Substitutions in a nanobody designed against a Rieske iron-sulfur subunit

The target was the Rieske iron-sulfur subunit of a bacterial cytochrome bc1 complex.

Target sequence: MQQGVVALYQRCVHLGCRVPWCLSSQWFECPCHGSRYDHVGEQKRGPAPRGMDRFVVSVQGGSVFVDTKTVIIGPPIGTNTTGQDPEGPHCNGEASAG

Starting nanobody, numbered sequentially along the chain: EVQLVESGGGVVQPGGSLRLSCAASGFTFSNNDMYWYRQAAGIERELIASISYDGGTNYVKSVKGRFTISRDNSENTMYLQMNSLRAEDTGLYYCAKNPFAGDIVIGYLGKIAVYWGQGTLVTVSS

All structures and effects on binding were computed rather than measured.

The CDR3 mutant I104W/V105L/I106W was a poorer predicted binder than the starting design, which remained the running best. Binder Ile104 had rested on target Phe55, Val105 on target Leu8, Gln10 and Phe28, and Ile106 on target Ala7. The mutant could not be placed reliably. Its bulk may have disrupted backbone pairing with target Leu8, although no substitution could be blamed individually.

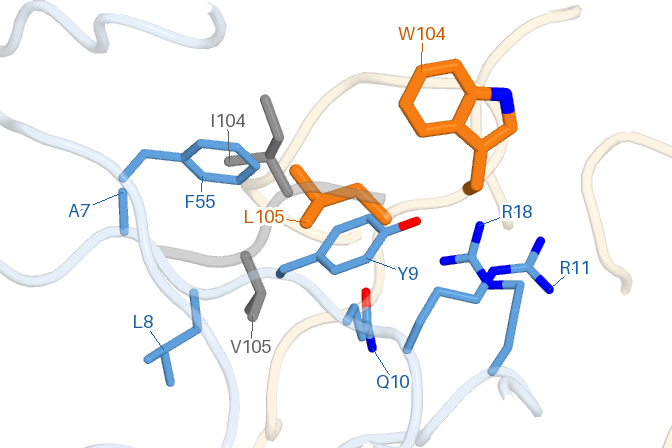
I104W and V105L overlaid on the earlier pose, with old side chains gray, new ones orange and target residues, including Leu8 and Phe55, blue. The close-ups each come from a single predicted structure, whose polar contacts are dashed; the text follows the consensus of the predictions, so the two can differ.

G107A left predicted affinity about the same. Alanine preserved the backbone hydrogen bond to target Val6, suggesting room for a methyl group but little benefit from it. Nearby, target Gly4 gained contact with binder Tyr108 and lost its backbone bond to binder Leu109.

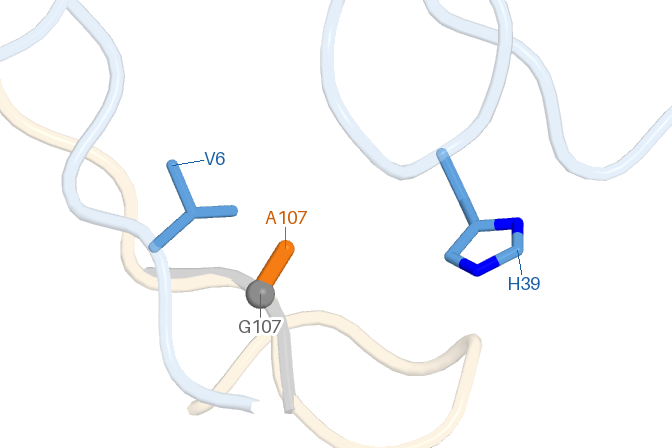
G107A beside target Val6 and His39.

With D33A in CDR1, predicted affinity fell. Binder Asp33 had formed a salt bridge with Arg18 in a target loop, and the mutant had no dependable binding orientation. The carboxylate probably helped anchor the nanobody at this positive charge.

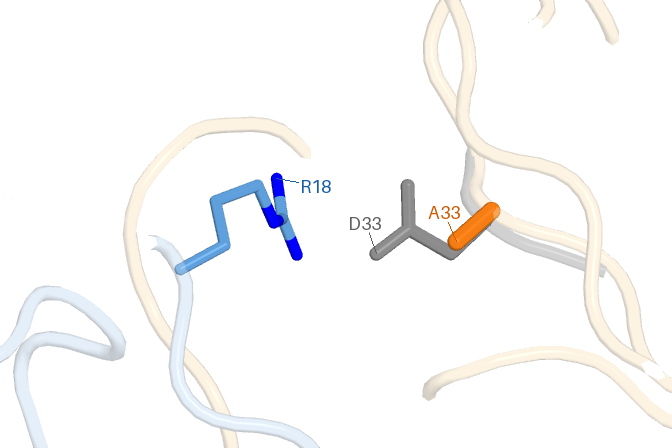
D33A superimposed on the earlier pose near target Arg18.

G102I/D103L/Y108E weakened the modelled interaction. Binder Gly102 had hydrogen-bonded through its backbone to target Arg18, Asp103 had formed salt bridges with target Arg11 and Arg18, and Tyr108 had lain against target Val5. No convincing complex emerged. Lost charge pairing and lost aromatic packing were both plausible causes.

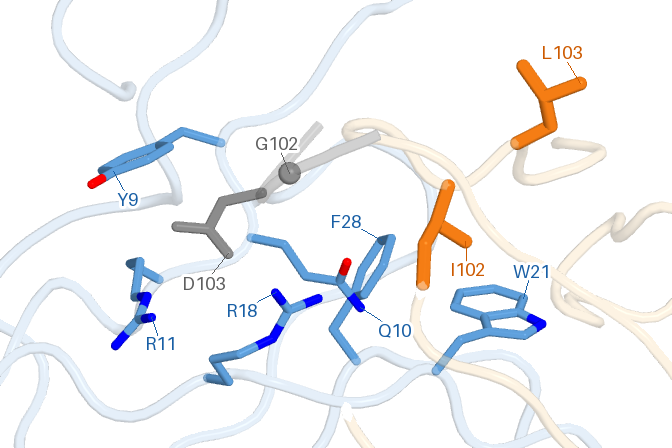
D103L and G102I on the earlier pose, with target Tyr9, Gln10, Arg11 and Arg18.

The CDR2 substitution Y53S made little difference to predicted binding. Tyrosine had leaned against target Arg18, whereas serine only grazed it, and binder Tyr108 picked up contact with target Gly4. The ring at position 53 therefore appeared dispensable.

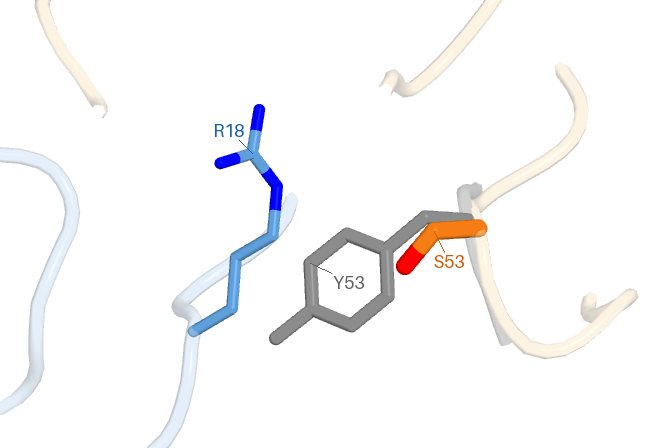
Y53S near target Arg18, with the old binder overlaid on the new pose.

Predicted affinity was lower for Y53P/Y108D/G110L. The two binder tyrosines had contacted target Arg18 and Val5, respectively, while Gly110 had skimmed target Gln26 and His39. The mutant's placement was uncertain, so backbone restriction by proline, a charge beside valine and crowding by leucine all remained possible explanations.

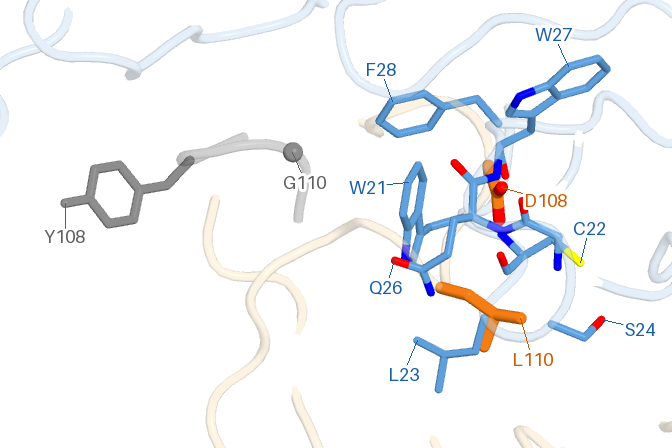
Y108D and G110L on the earlier pose, alongside target Trp21 through Phe28.

Y53W gave essentially unchanged predicted affinity. Tryptophan lay against target Arg18 as tyrosine had, and binder Tyr108 again reached target Gly4. Together with the serine result, this suggested that side-chain size mattered little here.

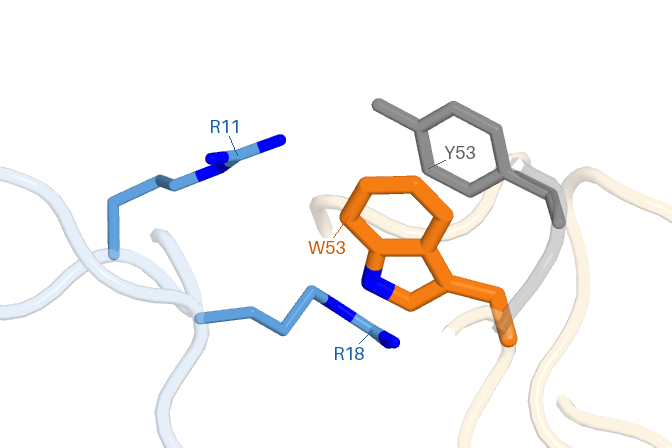
Y53W with target Arg11 and Arg18.

For I112Y in CDR3, the modelled interaction was about as strong as before. Tyrosine retained isoleucine's contact with target Trp21, reached target Phe28 and hydrogen-bonded to the backbone of target His39. Binder Ser52 and Ile104 also gained packing against target Arg18 and Thr68, respectively. The added contacts brought no evident advantage, and the substitution was not kept.

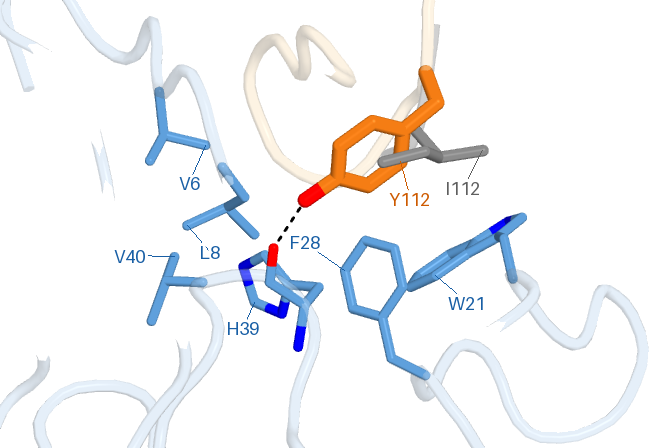
I112Y among target Trp21, Phe28 and His39.

Predicted binding was weaker with V105N/G107A/G110R. Binder Val105 and Gly107 had paired with the backbone of target strand residues Leu8 and Val6, and Gly110 had only brushed the target. No reliable arrangement was obtained. Because G107A alone was tolerated, the likelier causes were a polar asparagine beside target Leu8 and Phe28, a long arginine at binder position 110, or both.

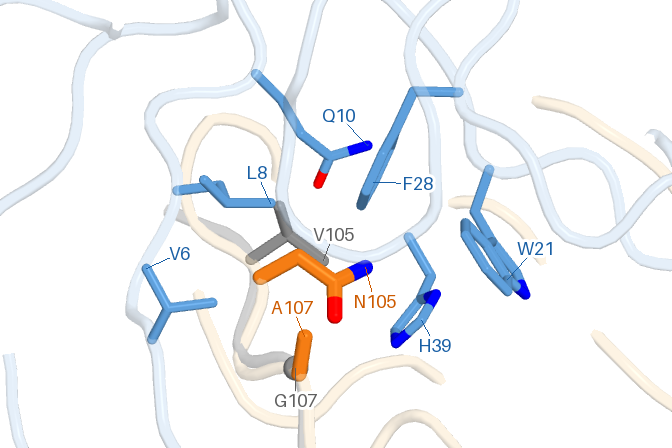
V105N and G107A near target Val6, Leu8, Gln10 and Phe28.

G107W produced a poorer predicted binder. Glycine had bonded to the backbone of target Val6, but the tryptophan mutant lacked a well-defined position on the target. The large, rigid indole may not have fitted beside the paired strands.

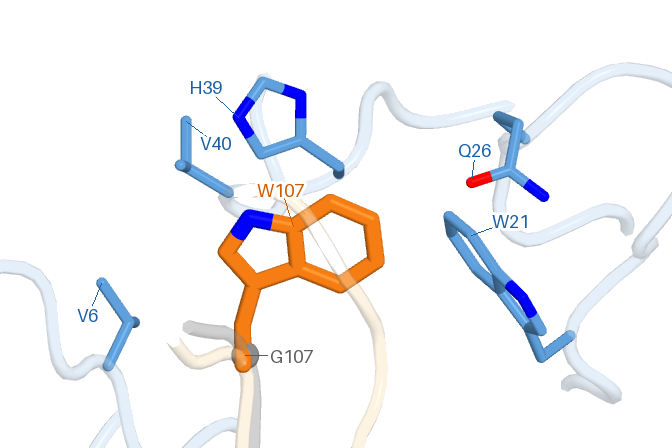
G107W with target Val6, Trp21, Gln26 and His39.

Predicted affinity held roughly steady with G102L. Leucine made no lasting target contact, and the backbone hydrogen bond to target Arg18 disappeared, as did that between binder Leu109 and target Gly4. Neither bond seemed essential.

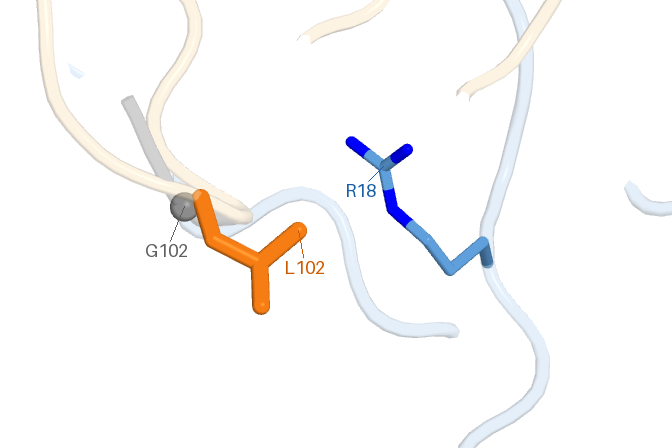
G102L next to target Arg18.

With I112D, the modelled interaction got weaker. Isoleucine had rested against target Trp21, and the aspartate mutant could not be positioned with confidence. Since tyrosine was tolerated, the cost probably came from placing a short, charged side chain against an aromatic surface.

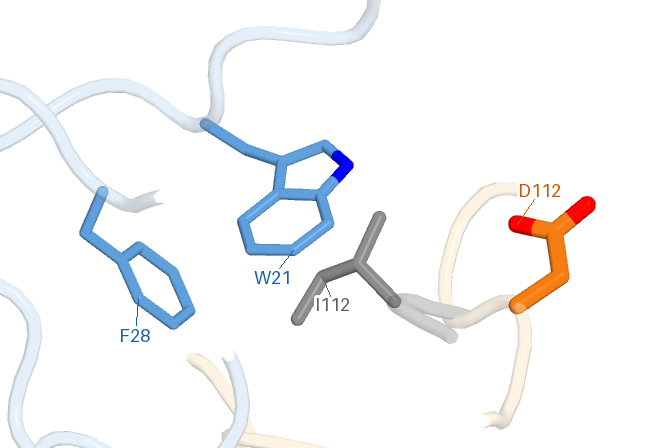
I112D superimposed on the earlier pose beside target Trp21 and Phe28.

D103W/G107Y/I112F roughly matched the predicted affinity of the running best, still the starting design. Binder Trp103 gave up the salt bridges but kept the backbone bond to target Gln10 and spread over target Tyr9, Gln10, Arg11, Cys17 and Arg18. Binder Tyr107 stayed paired with target Val6 and added packing and a hydrogen bond with target His39, while binder Phe112 lost contact with target Trp21. Gains and losses may have cancelled.

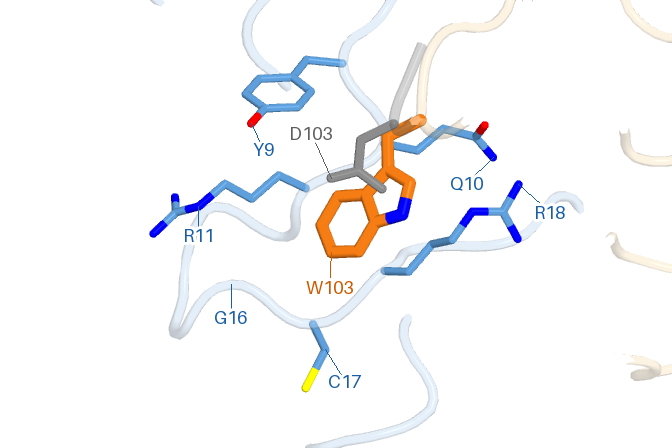
D103W among target Tyr9, Gln10, Arg11, Cys17 and Arg18.

Predicted affinity rose with N58D in CDR2, and this mutant became the running best. Asparagine had made no persistent contact, whereas aspartate lay against target loop residue Leu23 and hydrogen-bonded to its backbone. A carboxylate is a good acceptor for a backbone amide, which may have outweighed the loss of the bond between binder Leu109 and target Gly4.

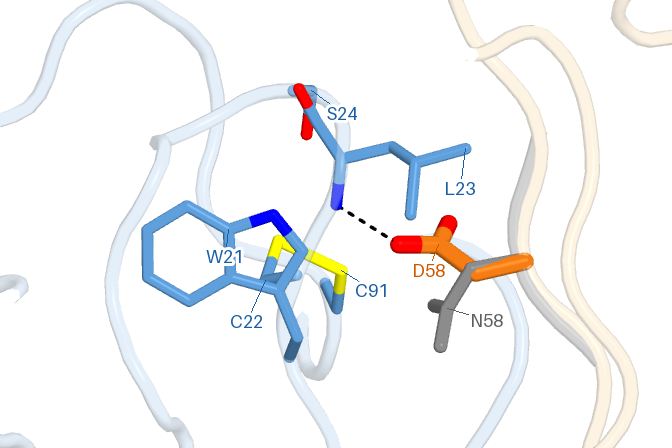
N58D near target Cys22, Leu23 and Ser24, with the old binder overlaid on the new pose.

Adding S52E/N98W/I104W made predicted binding far weaker. Binder Ser52 had lightly touched target Arg18, Asn98 had grazed target Gln10 and Arg18, and Ile104 had sat against target Phe55. No trustworthy complex was obtained. The two tryptophans may have overcrowded the interface, but their effects could not be separated from that of the glutamate.

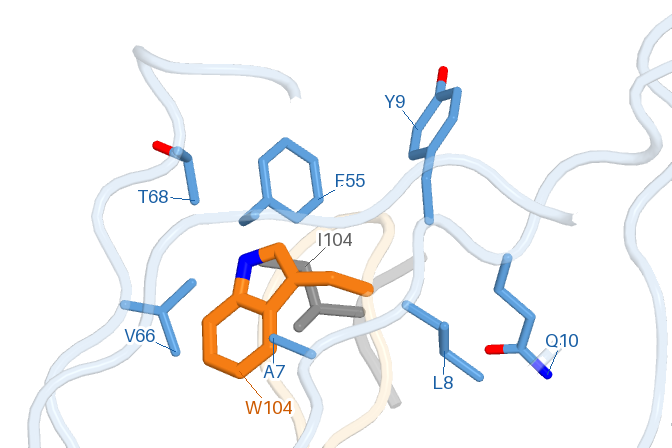
I104W with target Ala7, Phe55, Val66 and Thr68.

G107M gave much higher predicted affinity and joined N58D in the running best. Methionine kept glycine's backbone bond to target Val6 and added side-chain packing against target Val6, Trp21 and Phe28. Its flexible, nonpolar chain apparently filled a recess that alanine was too short to reach and tryptophan too bulky to enter. Tyrosine had instead contacted target His39.

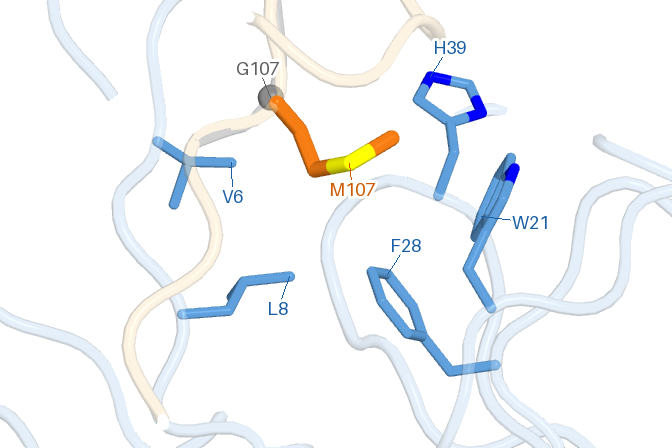
G107M among target Val6, Leu8, Trp21 and Phe28.

The modelled interaction got stronger with P99L/I106V/L109R, and all three CDR3 substitutions were carried forward. Binder Pro99 had lacked a steady contact, but leucine reached target Val64. Binder Val106 kept the contact with target Ala7 and also met Val64, while binder Arg109 only brushed target Gly4. Better coverage of the nonpolar valine was a plausible cause, although no substitution was tested alone.

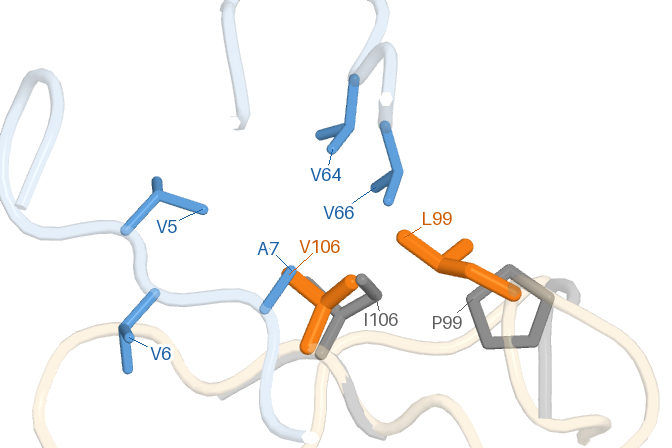
I106V and P99L beside target Ala7, Val64 and Val66.

D33L/D54L/I104M lowered predicted affinity and was not retained. Binder Leu33 touched target Arg18 without the former salt bridge, and Leu54 lost aspartate's faint contact with that arginine. Binder Met104 stayed on target Phe55 and exchanged target Thr68 for Ala7 and Val66. Hydrogen bonds from binder Tyr53 to target Arg11 and from binder Gly102 to target Arg18 were lost, along with packing of binder Val105 against target Leu8. Removing negative charge near Arg18 probably contributed, consistent with D33A.

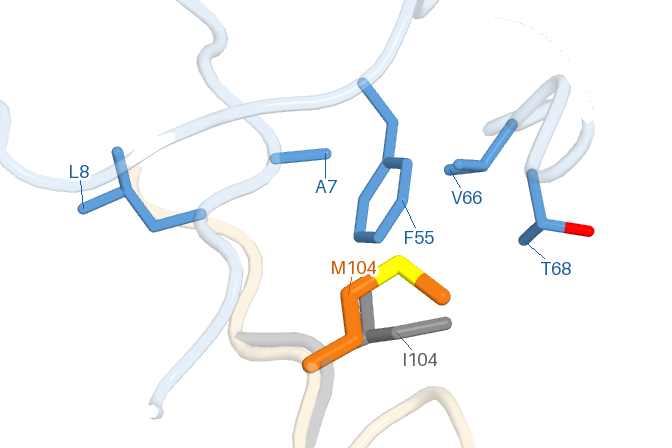
I104M with target Ala7, Phe55, Val66 and Thr68.

The best design overall carried N58D, P99L, I106V, G107M and L109R, and was a far better predicted binder than the starting nanobody.

Final sequence: EVQLVESGGGVVQPGGSLRLSCAASGFTFSNNDMYWYRQAAGIERELIASISYDGGTDYVKSVKGRFTISRDNSENTMYLQMNSLRAEDTGLYYCAKNLFAGDIVVMYRGKIAVYWGQGTLVTVSS

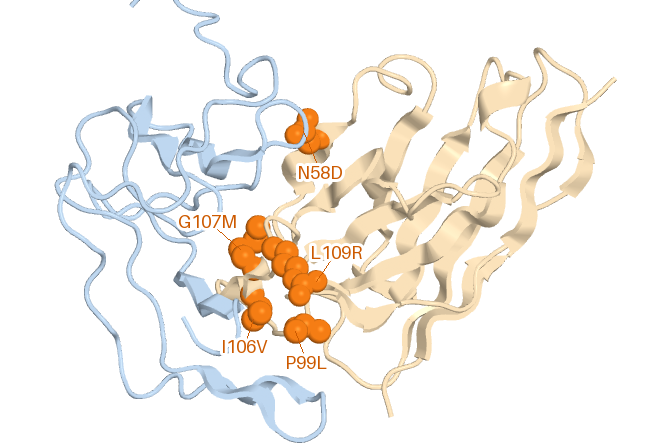
The final complex, with the target pale blue, the binder pale orange and side chains that differ from the start as orange spheres.

Taken together, the predictions favored a CDR3 that paired its backbone at positions 103, 105 and 107 with target Gln10, Leu8 and Val6, flanked by nonpolar side chains. The clearest preference was for flexible Met107, which covered the target's Trp21 and Phe28 patch together with binder Val105 and Ile112. Binder Leu99, Phe100, Ile104 and Val106 covered a second patch comprising target Ala7, Phe55, Val64 and Val66, though their individual contributions were unresolved.

At the target loops, the predictions favored binder Asp33 opposite Arg18 and binder Asp58 at the Leu23 backbone. Binder Asp103 paired with target Arg11 and Arg18, although tryptophan was tolerated there in one combination. Binder position 53 accepted serine or tryptophan, 102 accepted leucine and 112 accepted tyrosine. The changes to avoid were removing the acid at 33, introducing aspartate at 112 and placing tryptophan at 107. Tryptophan at 104 and acidic residues at 108 were also suspect, but were seen only alongside other substitutions.